# Designing a minibinder against an Aeribacillus DnaD domain-containing protein

A tryptophan flanked by leucine, isoleucine and phenylalanine side chains marks this site on a DnaD domain-containing protein from Aeribacillus. Beside that hydrophobic patch runs a tyrosine-rich strand. The structures and outcomes here all come from computation, so treat them as plausible predictions that no experiment has checked.

Target sequence: MLTNELNPSFYEHRNAQYFSLPLYIFNNEYKKDHHESIIEQHLHKNVKNRYFQVPEFVFKEFAKGNLSEVCVWILLTCFYLLHINKRNGFSEGEILQLVMEARKKTCSYPSLKKCFKHCVAELKRSGWIEQKNRLIFLKIF

Starting binder, 63 residues: PVFSDAEVDRSLSFFDDEDKKEARELLEEAEKEFPGLSEDEQKSRAATALLNIALELARRSAQ

This is the structural model for those sequences.
């Protein structure tokens, strides 16, 4: 019983190393609206809960030129939301809003919004995400 | 500094010590423009700067 169809799990677990990025990357007014529970506040005092995990492969593909900076930000936002919500599946609007707010001091909003659809399409083509019912799902984590 | 050396090392765990030292220096330089900002804004900007530094270090290590 050996088929190539069983190998997707190997690709998903290649380089099982992660960067730990501070939650403060998304410390803006939109993020504050999502951190209301007292329990969540106590979790942020714990060092392990001050970070979210992003596969090292994201940075490697960026370094190779296979991911644009906006593609990286979309993926970072997805991994952030996965950590916060504890579930996969994110609206495009939520992703776009978080990326815009996190980058507002380094990127113009019209430039970012213009390329967002192209970047989502590229991430789908490359196998990083899939999209169903207007929700974006991470495929690699 | 906004982040401790340990926190910077955690975010850059896969880079060598020379790159980590450079990252700390770049982060400290960026933080010189933070006085007058709220604590939350300082942390947000420092975290974004750290991310941008990590992206640049990854690019250099791939070459």
């Amino acid at each position: 019983m050996l088929t190539n169809e069983l190998n997707p799990s190997f690709y998903e677990h290649r380089n099982a190393q992660y960067f730990s990025l501070p939650l403060y990357i998304f410390n803006n007014e939109y993020k504050k609206d999502h951190h209301e529970s007292i329990i969540e506040q106590h979790l942020h005092k714990n060092v392990k809960n001050r970070y979210f995990q992003v596969p090292e492969f994201v940075f490697k593909e960026f370094a190779k030129g296979n991911l644009s900076e906006v593609c990286v930000w979309i993926l970072l936002t997805c991994f952030y939301l996965l950590h916060i919500n504890k579930r996969n599946g994110f609206s495009e609007g939520e992703i776009l809003q978080l990326v815009m707010e996190a980058r507002k001091k380094t990127c113009s909003y019209p430039s970012l919004k213009k390329c967002f659809k192209h970047c989502v399409a590229e991430l789908k083509r490359s196998g990083w995400i899939e999209q169903k019912n207007r929700l974006i799902f991470l495929k690699i984590f | 500094p906004v982040f401790s050396d340990a926190e910077v090392d955690r975010s850059l765990s896969f880079f060598d010590d020379e790159d980590k030292k450079e990252a700390r220096e770049l982060l400290e330089e960026a933080e010189k423009e933070f006085p007058g900002l709220s604590e939350d804004e300082q942390k947000s900007r420092a975290a974004t700067a750290l991310l941008n530094i990590a992206l640049e270090l990854a690019r250099r290590s791939a070459q």

The binder lays helix 3 across the patch around the target's W73, while helix 1 and the following loop meet the strand around the target's F19 and S20. Each design modifies the best design so far, and every change is in the binder.

## Along helix 3

In summary, L51->Y is a predicted setback. The binder's L51 nestles among the target's L21, I25, F59, W73 and L76, and with tyrosine the model cannot place the binder reliably. A larger ring with a polar tip probably fits this greasy pocket poorly.

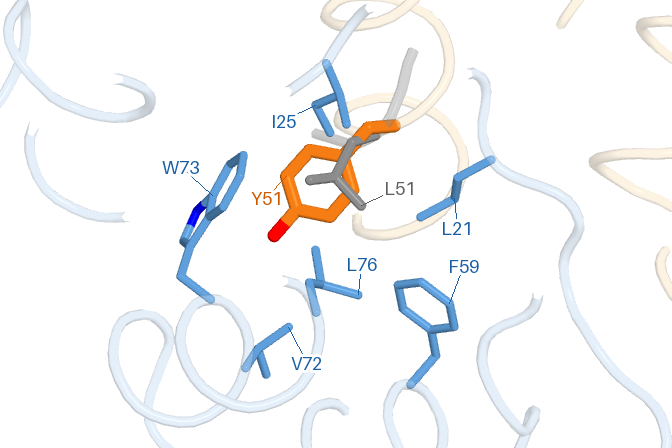
L51->Y near the target's I25, F59, W73 and L76, with the old side chain gray, the new one orange and target residues blue. Only one of the repeated predictions is pictured each time, with dashes for its possible hydrogen bonds; the text counts only contacts that most of the models share.

For A62->E, the predicted binding outlook is neutral. At the end of helix 3, alanine touches the target's A63, and glutamate also reaches the target's K64. Charges on an exposed edge often gain little from meeting, since water already satisfies them. Alanine stays.

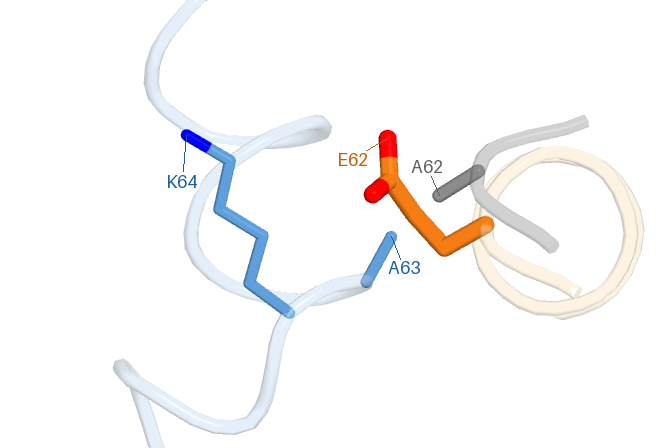
A62->E beside the target's A63 and K64.

The modelled binding verdict on S44->H is an improvement. Serine hydrogen-bonds to the backbone of the target's Y24 and N27. Histidine bonds to the backbone of Y24 and I25 and rests against N28, so it may help by adding surface while remaining polar. H44 is carried forward.

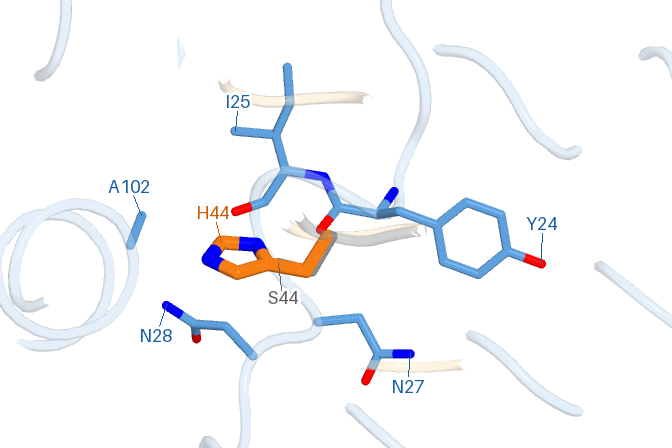
S44->H with the target's Y24, I25, N27 and N28.

## The loop, the strand and the rim

After F14->Y, the binder is expected to lose affinity relative to the best design so far. In the loop after helix 1, phenylalanine lies against the target's Q17, Y18, F19 and E56. Tyrosine loses the Y18 contact, perhaps because its hydroxyl shifts the ring.

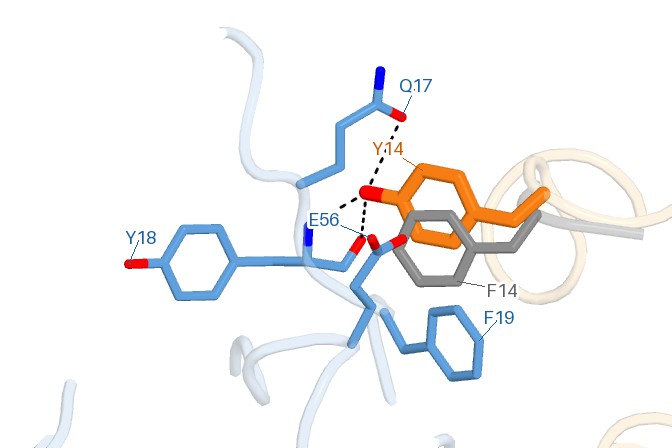
F14->Y among the target's Q17, Y18, F19 and E56.

The model flags A58->V as a possible affinity loss. This helix 3 alanine only grazes the target's F59 and A63, and valine sits more fully against both. The contacts do not explain the drop, though a beta-branched residue is generally less comfortable in a helix.

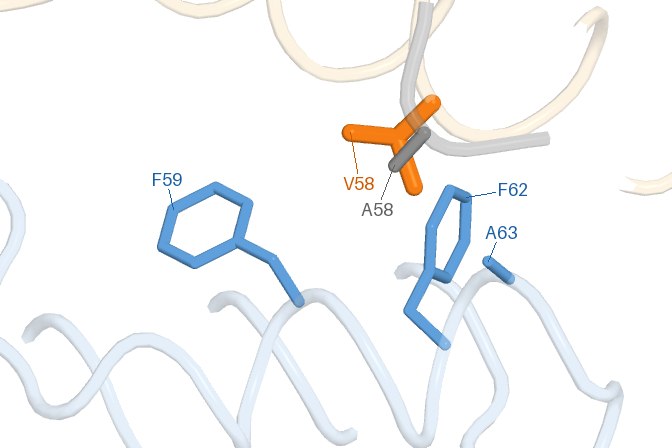
A58->V facing the target's F59, F62 and A63.

S11->K comes out as a large predicted setback. The helix 1 serine hydrogen-bonds to the backbone of the target's S20, and lysine leaves no dependable binding arrangement. The chains probably pass too close here for a long side chain.

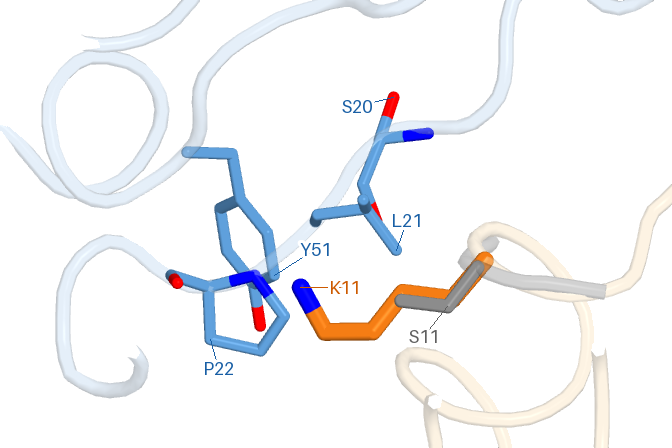
S11->K laid onto the earlier design's pose, near the target's S20, P22 and Y51.

With H44 now in place, A62->E again has a neutral computed outlook. Alanine and glutamate both touch only the target's A63, so even the K64 contact does not recur. The change is not kept.

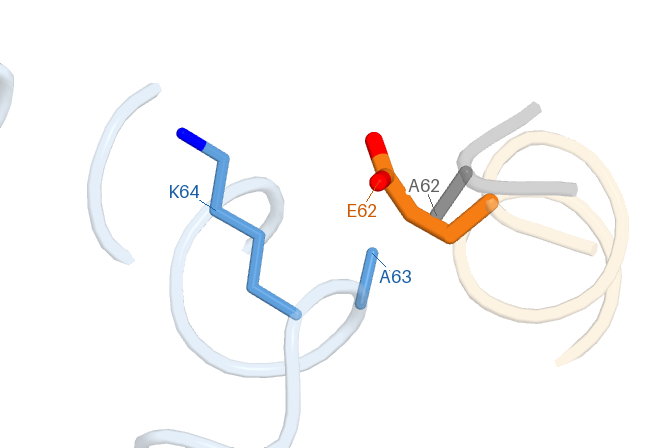
A62->E near the target's A63 and K64.

Predicted binding with S11->F is much worse. Phenylalanine cannot make serine's side-chain hydrogen bond to the target's S20, and the binder's placement becomes uncertain. Lysine and phenylalanine have little in common except bulk, which points to limited room.

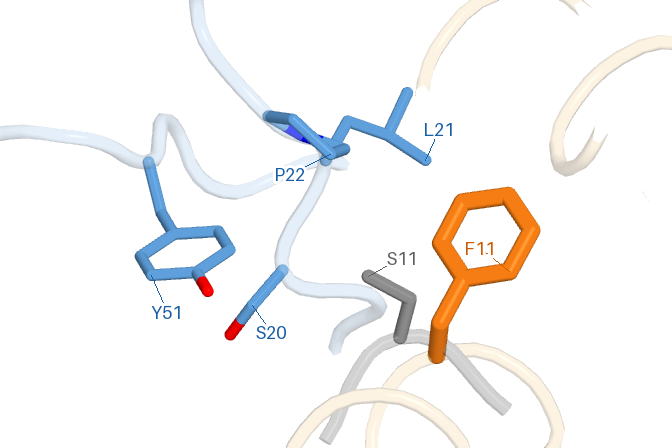
S11->F by the target's S20, L21, P22 and Y51.

After K43->W, affinity should fall below that of the best design so far, according to the model. This helix 3 lysine leans on the target's Y24, and tryptophan keeps that contact while reaching H35. The added contact brings no benefit, and the contacts alone do not say why.

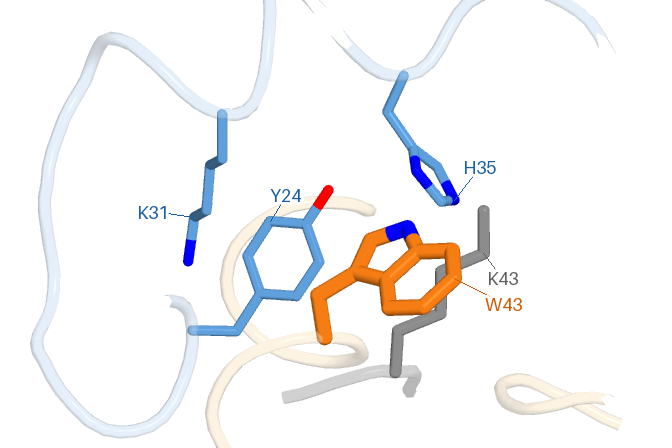
K43->W with the target's Y24, K31 and H35.

F14->P is flagged as a possible large affinity gain. Proline keeps phenylalanine's contacts with the target's Q17, Y18, F19 and E56, while its neighbors rearrange. The binder's S11 adds a backbone-to-backbone hydrogen bond with the target's S20, L12 meets the target's F19, and S13 bonds to the target's Y18 backbone. The binder's R10 loses its packing with the target's S20 and Y51. Proline restricts the backbone, and likely holds the loop in a shape that suits the strand. P14 is carried forward.

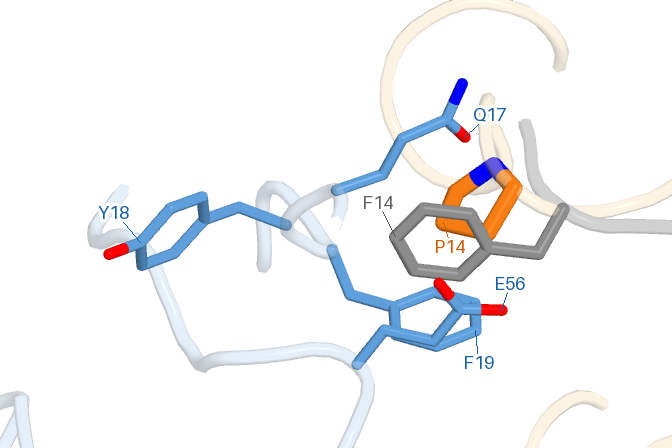
F14->P against the target's Q17, Y18, F19 and E56.

## The core of the interface

In short, A47->Y is a major predicted setback. Alanine's methyl group, on helix 3, tucks between the target's P22, Y24 and I25. With tyrosine no trustworthy complex emerges, presumably because the ring keeps the helix from seating.

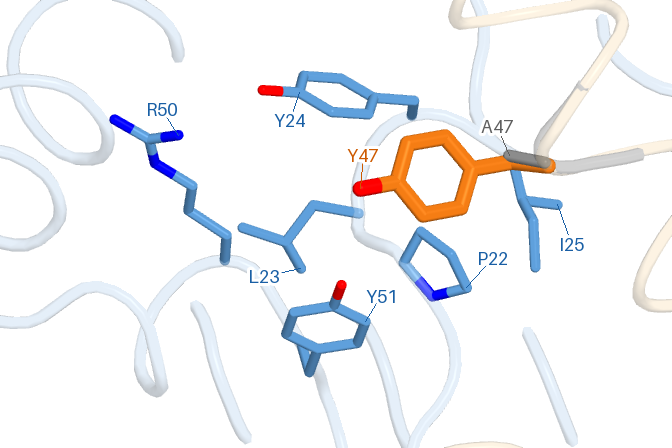
A47->Y laid onto the earlier design's pose, by the target's P22, Y24 and I25.

The computed outlook for H44->F is strongly negative. Phenylalanine still touches the target's I25 but gives up histidine's hydrogen bonds to the backbone of Y24 and I25. The rings are of broadly similar size, so the missing polar atoms are the likely cause.

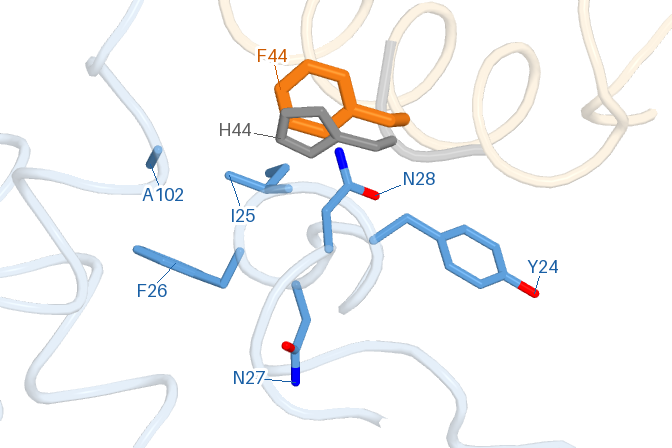
H44->F with the target's Y24, I25 and N27.

The verdict on L51->V is that predicted binding holds steady. Valine keeps the target's I25 and W73, picks up L21 and lets go of F59 and L76. Elsewhere, the salt bridge from the binder's E41 to the target's K105 disappears. The pocket seems to accept a smaller aliphatic residue more readily than tyrosine, but with no gain, leucine stays.

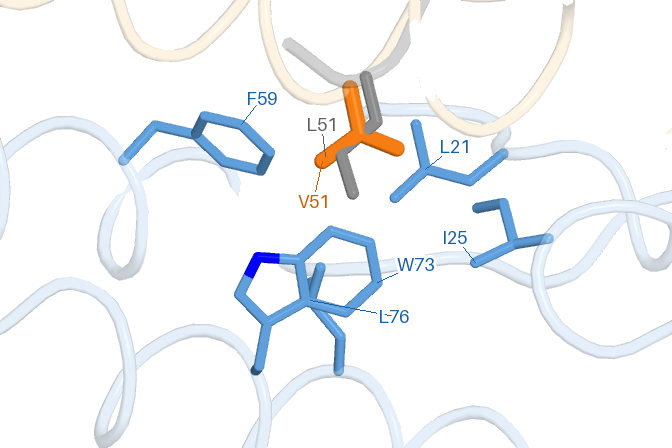
L51->V among the target's L21, I25, F59, W73 and L76.

After A47->M, the binder is predicted to lose much of its affinity. Alanine's fit against the target's P22, Y24 and I25 gives way to an uncertain placement. Even a flexible hydrophobic chain appears too big for this gap.

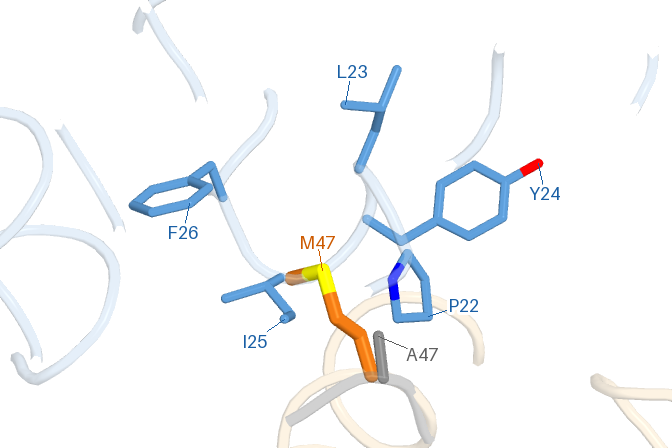
A47->M laid onto the earlier design's pose, near the target's P22, Y24 and I25.

## Helix 1 and its neighbors on helix 3

The model flags L12->E as a possible large affinity loss. Since the P14 change, this leucine has rested on the target's F19, and with glutamate the model finds no convincing complex. A carboxylate is probably a poor partner for that nonpolar ring.

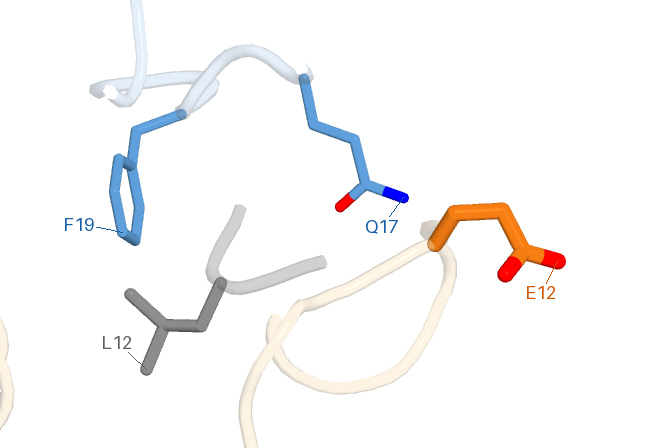
L12->E laid onto the earlier design's pose, near the target's Q17 and F19.

Taken together, R10->Y and S13->A are a predicted improvement. Arginine only brushes the target's S20, whereas tyrosine settles against both S20 and Y51. In the loop, alanine gives up serine's hydrogen bond to the target's Y18 backbone and only skims Q17 and Y18. The new aromatic contact is a plausible source of the gain, but neither change is tested alone. Both are carried forward.

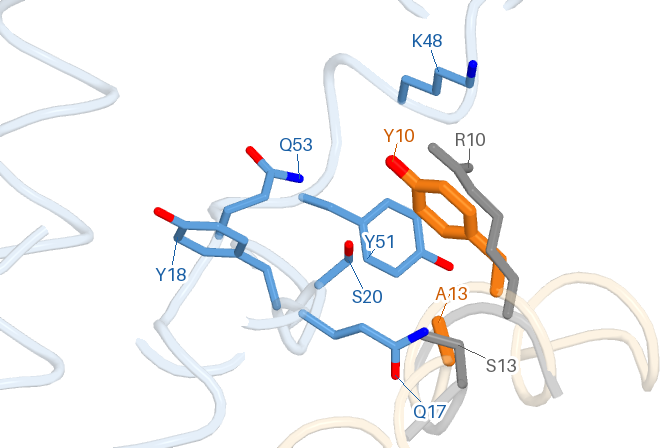
R10->Y and S13->A with the target's Q17, Y18, S20 and Y51.

For H44->L with A47->M, the predicted outlook is strongly negative. Leucine cannot make histidine's hydrogen bonds to the target's Y24, I25 and now N27, methionine replaces the alanine beside P22, and no reliable arrangement results. A47->M is already very costly alone, so leucine's share cannot be judged.

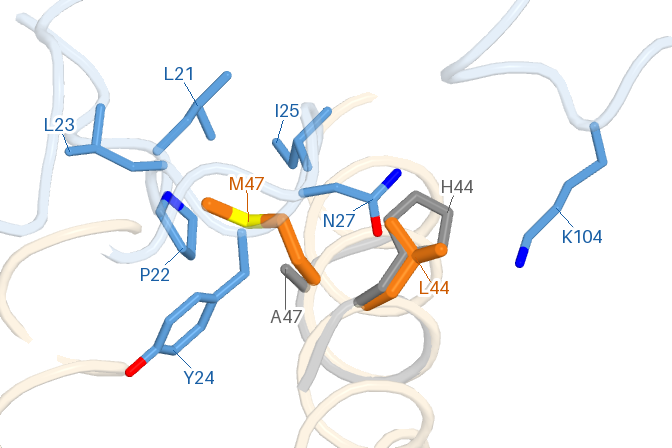
H44->L and A47->M laid onto the earlier design's pose, near the target's P22, Y24, I25 and N27.

Modelled binding is much worse with L55->H. This helix 3 leucine lies against the target's F59 and F62, and with histidine the binder has no clear placement. A polar ring probably pays to shed water here and finds little to bond with.

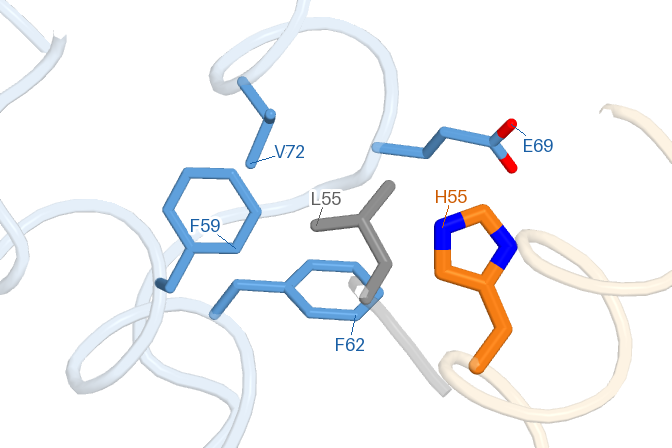
L55->H laid onto the earlier design's pose, by the target's F59 and F62.

After S11->W, expect a large computed loss in affinity relative to the best design so far. Serine now holds the target's S20 through both its backbone and its side chain, and tryptophan leaves the complex unresolved. As with lysine and phenylalanine, crowding is the likely reason.

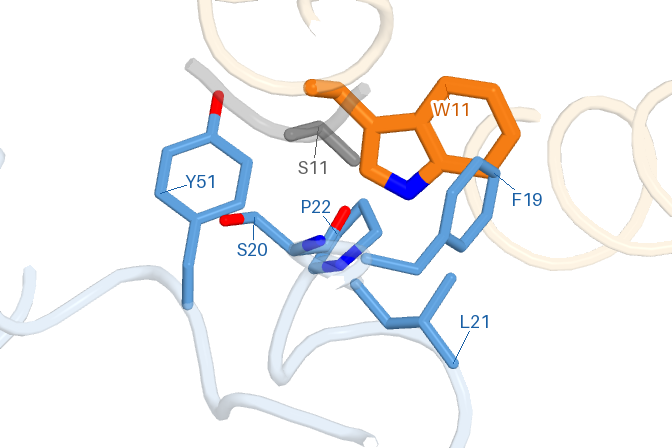
S11->W near the target's F19, S20, P22 and Y51.

## What this target wants from a binder

The best design overall carries R10->Y, S13->A, F14->P and S44->H. It is predicted to bind far better than the starting binder, and its interface is modelled with confidence.

Final binder: PVFSDAEVDYSLAPFDDEDKKEARELLEEAEKEFPGLSEDEQKHRAATALLNIALELARRSAQ

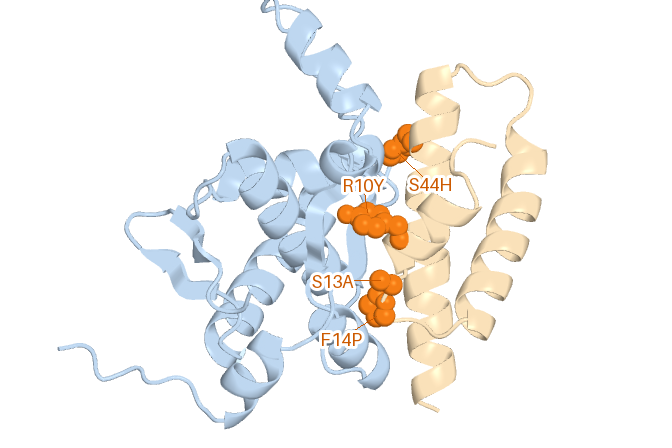
The whole final complex, with the target pale blue, the binder pale orange and side chains that differ from the start as orange spheres.

Along the target's strand, the predictions favor a close backbone fit. That means a small hydrogen-bonding serine at binder position 11, hydrophobic leucine at 12 against the target's F19, and proline at 14, apparently to shape the loop. Tyrosine at 10 and alanine at 13 are favored as a pair.

On helix 3, they favor histidine at 44 to bond with the target's backbone, and alanine at 47 where room looks scarce. Binder position 51 suits leucine or valine against the target's W73, and 55 suits leucine against the target's F59 and F62. Position 62 takes alanine or glutamate equally well.

The predictions argue against bulk at binder positions 11 and 47, a nonpolar ring at 44, and the polar or charged replacements tried at 12, 51 and 55. They also disfavor tyrosine at 14, tryptophan at 43 and valine at 58, and those last two show that touching more of the target does not by itself improve predicted binding.